# A minibinder against S-adenosylmethionine decarboxylase

The starting design is a 94-residue minibinder that rests a strand and a helix against the S-adenosylmethionine decarboxylase proenzyme from Actinomycetes. All structures and effects on binding described here come from computation rather than measurement.

Target sequence: MTSYDFSGVHVMADVYEIDRDAVDDEALIISGLTRGINRSGATLCGTQVKRFSPSGLTALFLLSESHVSVHTYPEQNSLFFDAFTCGSTCDPVLIVEELLAALGPCKHRMKVVNRGVEEARHAVNLALALR

Starting binder: RRRYRFRIEEVPVEELEALGETAFAVEYQDEADPDADPQEAGVVVASNGNVPEIEMEGDSAGLDPDEPGQLSDLVRQMTRAVEREYRRRARARQ

A model of the two together, with the target as the first chain:
């Protein structure tokens, strides 16, 4: 029996300068993320959405071994995205890519972080080091 | 499928050097568009030669929904280019 390494890829993105109609469009965002999840090789298990007044939403996608989340701020023309996928068969960058394509013109800042313990390696805060 | 040209420069960062890690500033450019301004990313390489983190900015104007994987391919190409450059520099110091 093969032991399994503790590892995964985490993508975090700030997406901004989004067209107001796009960032406020729940169906657009849910469909874009669903396409991205399918292309990434992950298995979607369920979706929960919390809608806020007057606008904005939080969407959580439970994947068989991970998650995707998005938090929208239409009054800021912005959203926060994160996706974590375990193992080597899924590509969470495809998830954010599909979302970016669905939103139309926008800008982003993202980090791609390889996570897990490979022999005594400790986490390093890159943002602190590059400031 | 797009191919990128990379220009990779080491950036001294005291905090990373203390941890045995190396920071690189990376310029990248689509080979099919040599007149476009290069874009930039930050990449960290761990002491074992692996890349634990990439940070980059961009816009969606170049993403074609009929050609999925453009951003994913960029991330993969950048990781490989920096890993090769890191190993090249390590050998040159021998």

Binder strand 4, residues 52 to 59, pairs with a target strand. The backbones of binder P52, I54, M56 and G58 hydrogen-bond to those of target N114, V112, M110 and H108, respectively, and binder S60 continues the pairing with target C106. Nearby, binder helix 2 lies against target V93 and L94, while the backbone of binder residues 69 to 72 hydrogen-bonds to target E97.

Each mutant is built on the best design so far and compared with it.

## Helix 2 and the loop before it

The E57Q/S72I mutant is predicted to be an affinity-neutral change. Binder Q57 lies against target R109 as the glutamate does. I72 gives up serine's hydrogen bond to target D91 but packs there instead, keeping the contacts with V93, L94 and E97. Binder G58 also loses one of its two hydrogen bonds to target H108. The pair is tolerated, but the starting design stays in place.

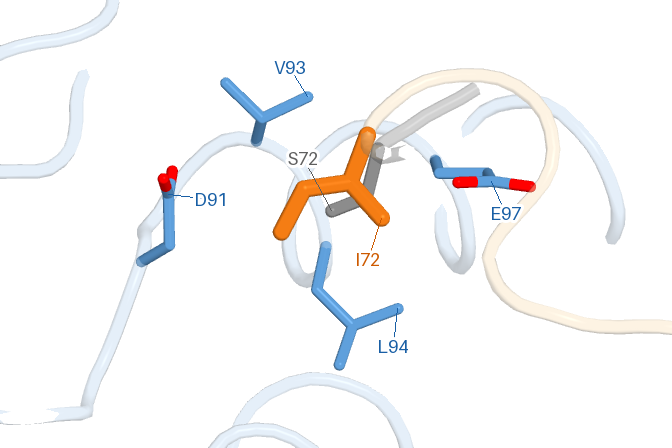
S72I beside target D91, V93, L94 and E97, with the old side chain gray, the new one orange and target residues blue, as in all the close-ups. Dashes in these pictures mark polar contacts in a single prediction; the text counts only contacts that most of the models share.

With L71M, the binder appears in the model to bind just as tightly. Binder L71 packs against target V93, E97 and M110. The longer, more flexible methionine leaves V93 and reaches L100 and H108, keeping the other contacts. Either hydrophobic side chain seems to suit this patch, and leucine stays.

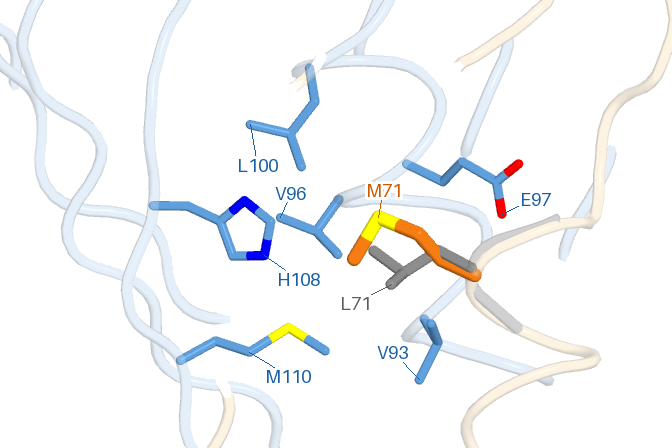
L71M among target V93, V96, E97, L100, H108 and M110.

P68S/V75I is predicted to be neutral for binding. Binder P68 rests against target R39, and serine replaces that packing with a hydrogen bond. I75, one carbon larger than valine, still meets target V93. Binder V43 and V45 pick up contacts with target L130 and L126, while G58 loses a bond to H108. These exchanges bring no net gain, so neither substitution is kept.

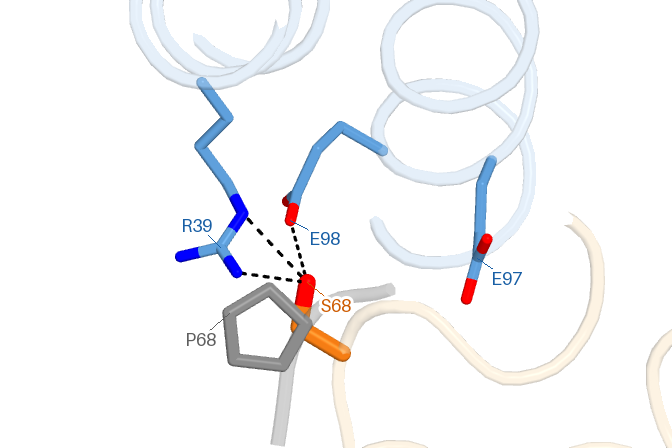
P68S with target R39, E97 and E98.

## Strand 4 and neighboring loops

The next mutant, E53D, is classed as affinity-neutral by the prediction. Binder E53 both packs against target K111 and forms a salt bridge with it. The shorter aspartate keeps the charge pairing but loses the packing, which suggests that this packing contributes little. Glutamate remains.

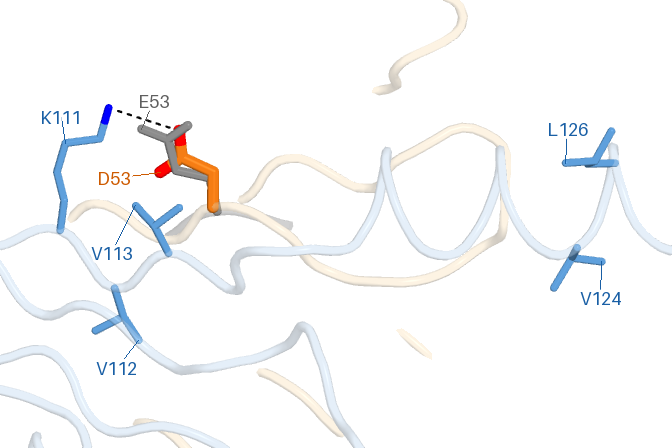
E53D with target K111, V112, V113, V124 and L126.

A46G, in a binder loop, is predicted to favor binding to the target. Neither alanine nor glycine makes a steady target contact here, and the only addition is binder E55 packing against target L126. The contacts do not really explain the gain. Glycine permits backbone angles that alanine disfavors, so it may let the loop settle more comfortably. This mutant becomes the best design so far, and G46 is carried forward.

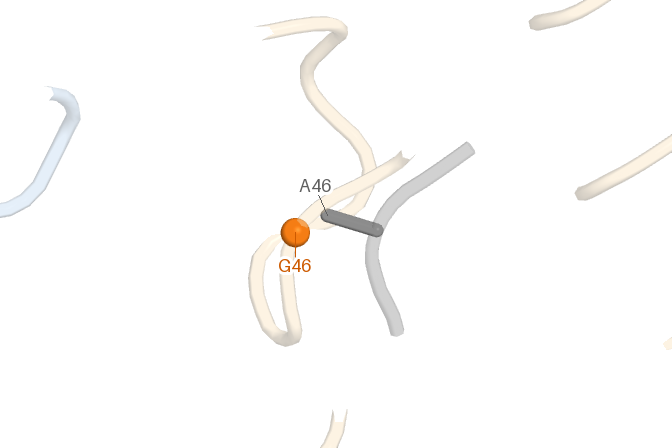
A46G, with no target residue close enough to be drawn.

In the modelled complex, I54V is an affinity-neutral change. Both residues make the same backbone hydrogen bond with target V112. Both are also branched at the beta carbon, a shape well suited to strands, so trimming one carbon probably leaves the pairing undisturbed. Isoleucine stays.

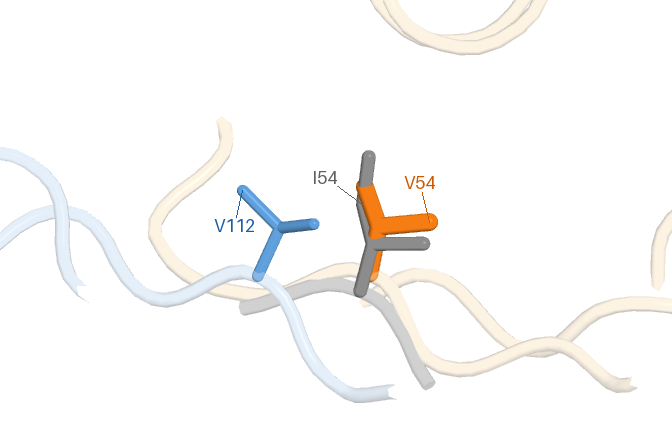
I54V next to target V112.

With E21Q/G58P, the binder is predicted to bind far less tightly. Binder E21 packs against target R121 and forms a salt bridge with it, whereas Q21 makes no steady contact. P58 presses against target H108 and M110 but loses both of glycine's hydrogen bonds to H108. Binder S60 also loses bonds to the backbone of target G104 and C106, though V75 gains a contact with target V112.

Proline has no amide hydrogen to donate and restricts the backbone, so it plausibly unzips this end of the strand pairing. That makes G58P the likelier cause, although the two substitutions are not tested separately. Both are discarded.

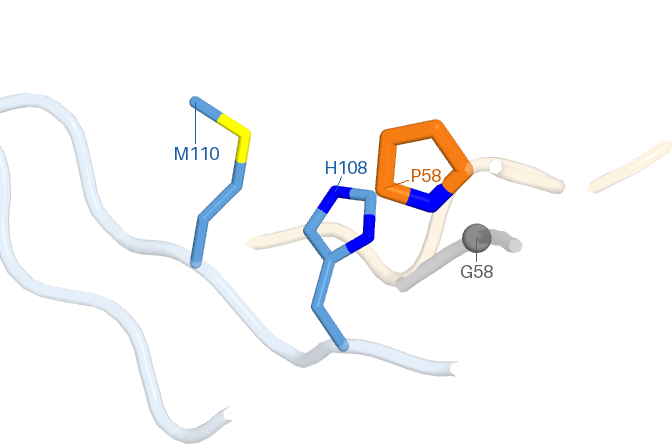
G58P against target H108 and M110.

D59R is computed to be neutral for binding. Binder D59 only grazes target C106, K107 and H108 in the best design so far. Arginine packs against K107 but brings two positive charges together, and these effects may offset each other. The salt bridge from binder E21 to target R121 also disappears without an evident penalty, suggesting that its loss alone does not account for the previous mutant's drop. Aspartate is retained.

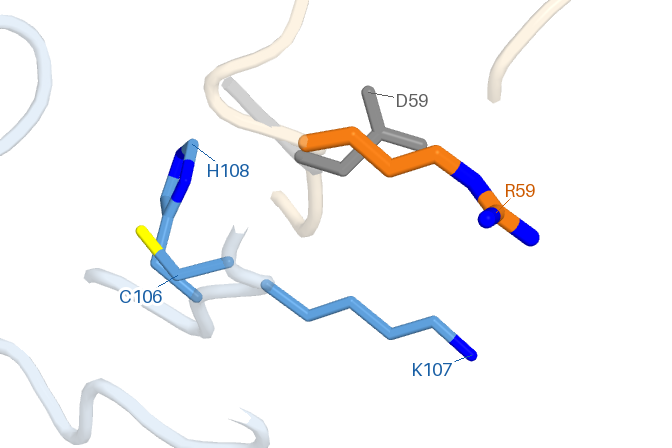
D59R beside target C106, K107 and H108.

## The rim of the interface

For R76L, the predicted classification is affinity-neutral. Binder R76, on helix 2, forms a salt bridge with target D91, while leucine makes no steady contact. Salt bridges near solvent often contribute little because water competes for both charges, which may be the case here. Arginine stays.

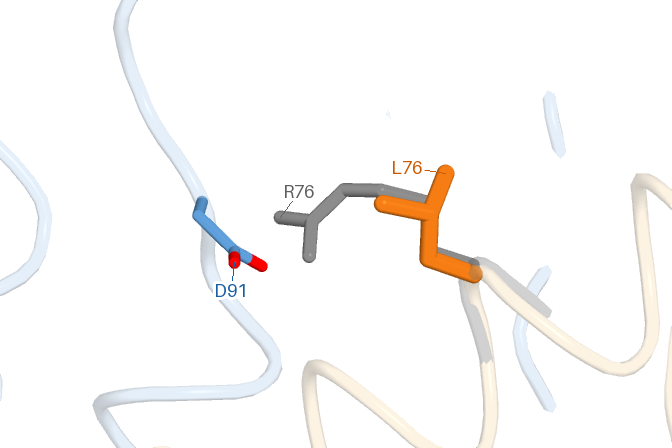
R76L near target D91.

A25I, on binder strand 2, has a neutral predicted influence on binding. Alanine just brushes target L130, and isoleucine, despite its size, finds no steady partner. Binder E53 packs against target K111, while the E21 salt bridge and the E55 contact with target L126 lapse. Extra bulk here creates no useful packing and is not adopted.

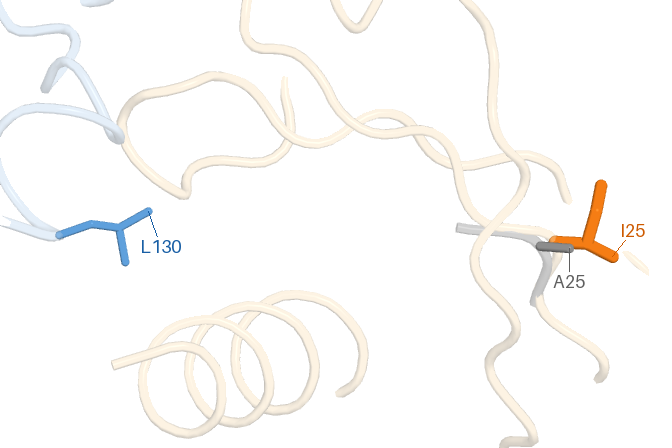
A25I near target L130.

The V11I/E55W mutant is also expected to leave affinity about where it is. Binder V11 packs against target L130, whereas I11 only skims A129 and L130. At binder position 55, tryptophan keeps glutamate's contacts with target K111 and L126 and adds R109, A127 and L130. The broad ring covers more surface, yet the pair earns no advantage and is set aside.

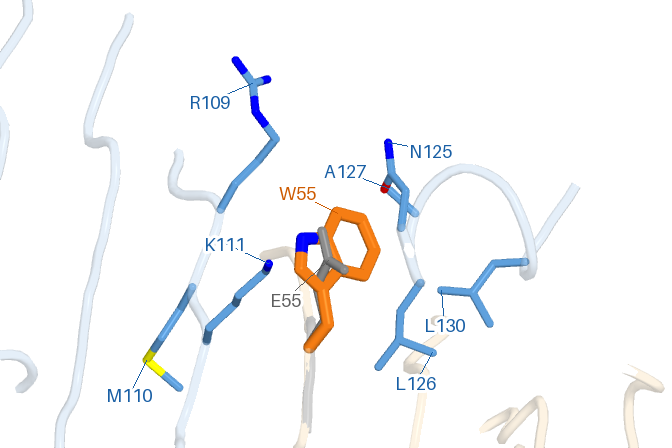
E55W with target R109, M110, K111, N125, L126, A127 and L130.

With E21L/P68L, the binder appears in the model to bind less tightly. Binder L21 loses glutamate's packing and salt bridge with target R121 and makes only a glancing contact with H122. L68 leaves target R39 for E98, and binder G58 loses one bond to target H108.

Both the salt bridge and that G58 bond have vanished in neutral mutants, so suspicion falls on position 68. Proline and serine each maintain a contact with R39, while leucine places a nonpolar group against an acidic residue. Still, this mutant cannot apportion the blame, and neither substitution is kept.

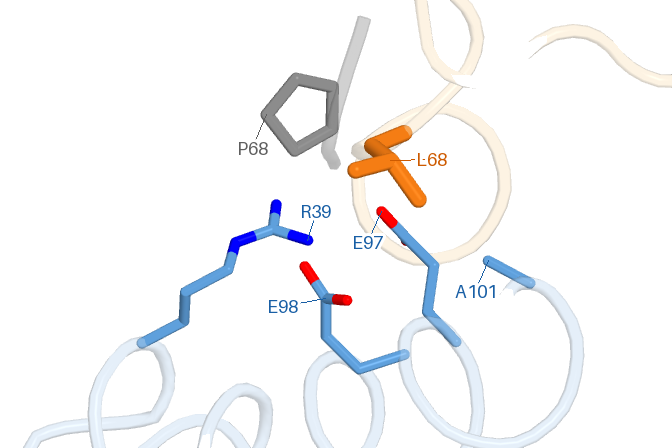
P68L with target R39, E97, E98 and A101.

## Along the paired strands and their entry loop

F24I/M56W is predicted to be neutral for binding. Binder F24 has only a faint contact with target L130, and I24 has no steady one. W56 keeps methionine's backbone bond and packing with target M110, adds packing against H108 and V112, and hydrogen-bonds to H108. Meanwhile, binder V44 and E55 lose target L126, and G58 loses a bond to H108. The large ring fits, but the pair offers no net benefit and is left behind.

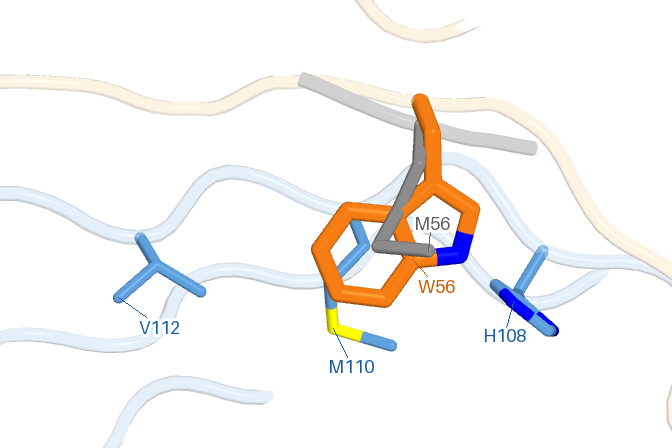
M56W against target H108, M110 and V112.

The N48S/P52L mutant is classed as affinity-enhancing by the prediction. Binder N48 hardly reaches target E118 and E119, whereas serine forms a hydrogen bond to E118. L52 preserves the backbone bond with target N114 but gives up proline's packing against R121. Binder E53 packs against target K111, while the E21 salt bridge and the V44 and E55 contacts with L126 are lost.

The serine hydroxyl may anchor the loop, and replacing proline may ease the start of the strand, but neither effect is isolated. Both substitutions join G46 in the new best design so far.

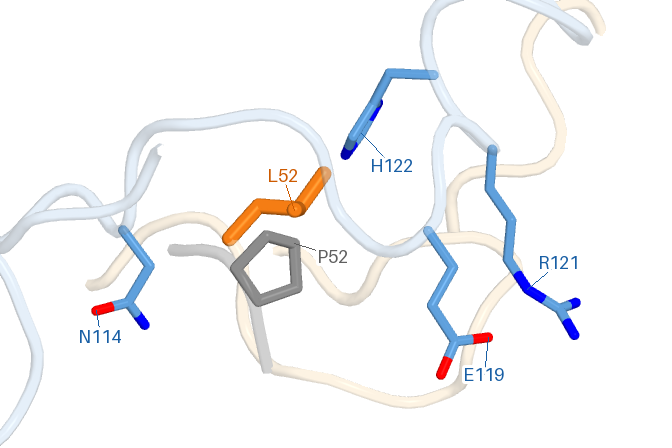
P52L with target N114, E119, R121 and H122.

E53Q, within the binding strand, is computed to have a neutral influence. Removing the charge ends the salt bridge and packing with target K111, leaving only light contact with K111, V112 and V113. Together with E53D, this suggests that neither the length nor the charge of this side chain is critical. Glutamate is kept.

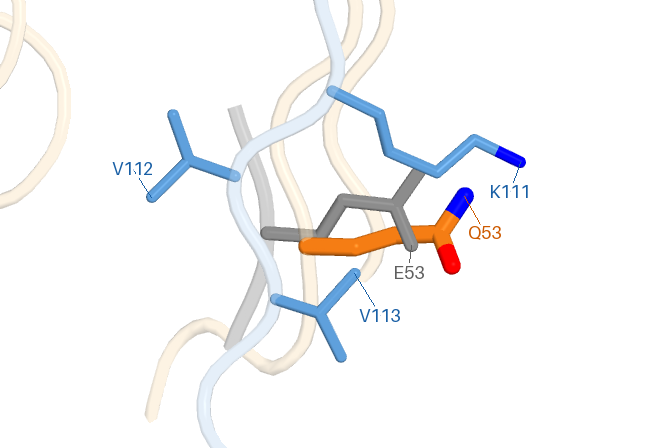
E53Q beside target K111, V112 and V113.

For the modelled complex, L19Q/M56Y is an affinity-neutral change. Binder residue 19 moves from brushing target N125 to packing against V124. Y56 retains the M110 contacts and adds packing and a hydrogen bond with target H108. Binder S47 and S48 gain bonds to target E118, but E55, S60 and L71 lose packing against K111, L100 and V93, respectively. Gains and losses may balance, and the pair is not carried forward.

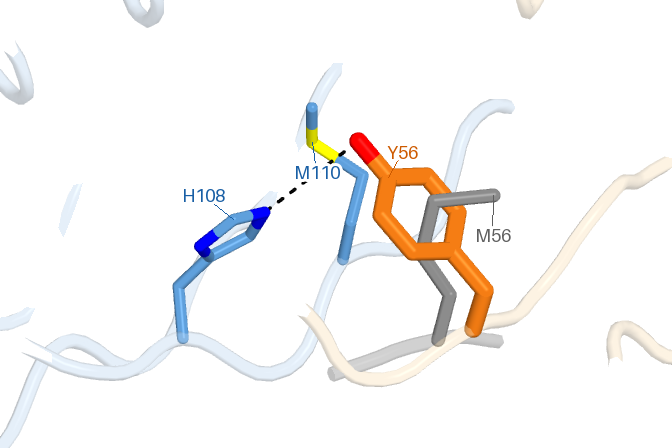
M56Y against target H108 and M110.

With E57L, the binder is expected to bind just as tightly. Leucine lies against target R109, as glutamate and glutamine do, so this contact seems to need no negative charge. Binder L19 gains packing with target L126 and S47 gains bonds to E118, while G58 loses one to H108. Glutamate remains.

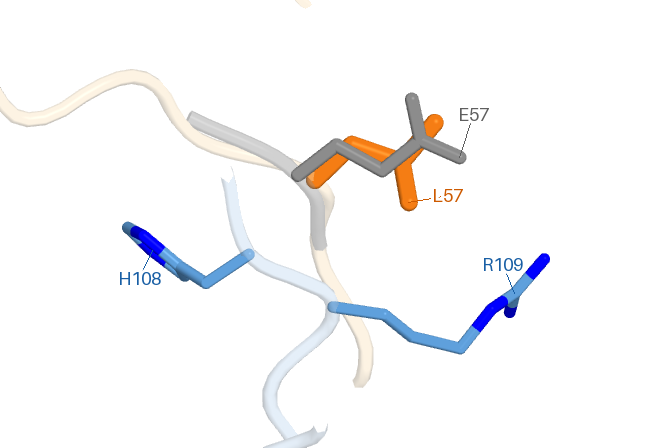
E57L with target H108 and R109.

M56F is predicted to be neutral for binding. Phenylalanine keeps the backbone bond and packing with target M110, but lacks the polar group with which tyrosine or tryptophan could bond to H108. Binder E53, S60 and L71 each shed a packing contact without an evident cost. Methionine stays.

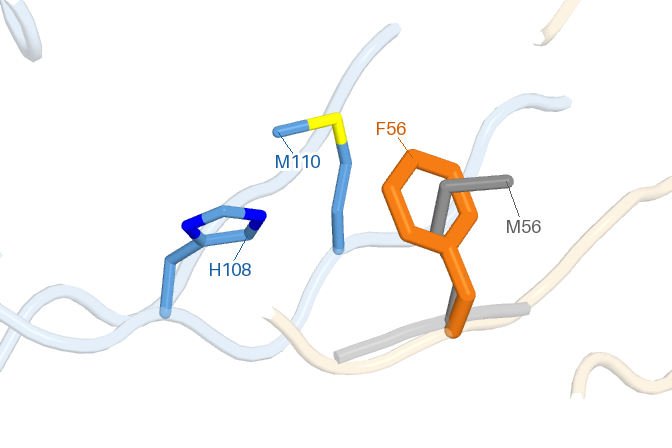
M56F beside target H108 and M110.

For M56Q, the predicted classification is affinity-neutral. Glutamine preserves both M110 contacts and hydrogen-bonds to target H108. Binder S47 and S48 gain bonds to target E118, and S60 loses packing against L100. Every residue tried at position 56 keeps the backbone bond and the packing with M110, which probably matter more than side-chain identity. The substitution is not adopted.

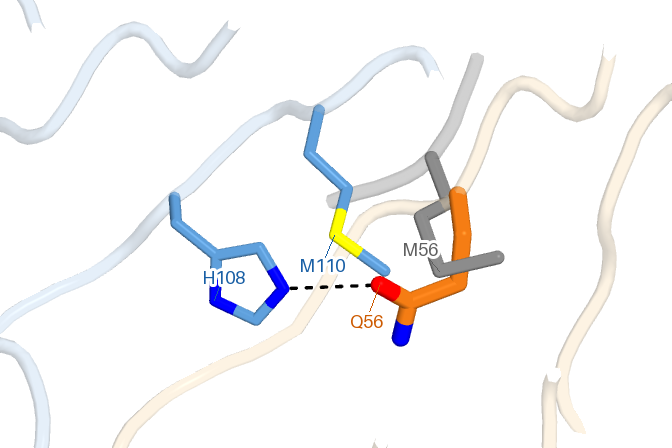
M56Q beside target H108 and M110.

## The whole interface

The best design overall is A46G/N48S/P52L. It is predicted to bind far better than the starting design, and its interface is modelled with confidence.

Final binder: RRRYRFRIEEVPVEELEALGETAFAVEYQDEADPDADPQEAGVVVGSSGNVLEIEMEGDSAGLDPDEPGQLSDLVRQMTRAVEREYRRRARARQ

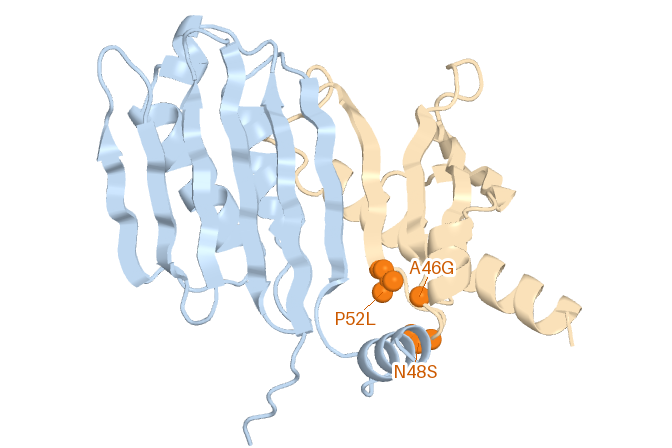
The final complex, with the target pale blue, the binder pale orange and the side chains that differ from the start as orange spheres.

The predictions favor an unbroken backbone pairing from binder positions 52, 54, 56, 58 and 60 to target N114, V112, M110, H108 and C106. Position 54 accepts either beta-branched residue tried, and 56 accepts long or aromatic side chains that lie against M110. Positions 53, 55, 57 and 59 appear tolerant, with no clear need for acidic residues opposite the target's lysines and arginine.

On helix 2, the favored designs direct the backbone of residues 69 to 72 toward target E97 and keep hydrophobic side chains at 71 and 75, on the patch around V93. The predicted gains lie at the approach to strand 4: glycine at 46, and serine at 48, bonded to target E118, together with leucine at 52.

The predictions argue against proline at 58 and, less firmly, leucine at 68, though each was tested only alongside a substitution at 21. Adding bulk or extra contacts elsewhere does not by itself improve predicted binding.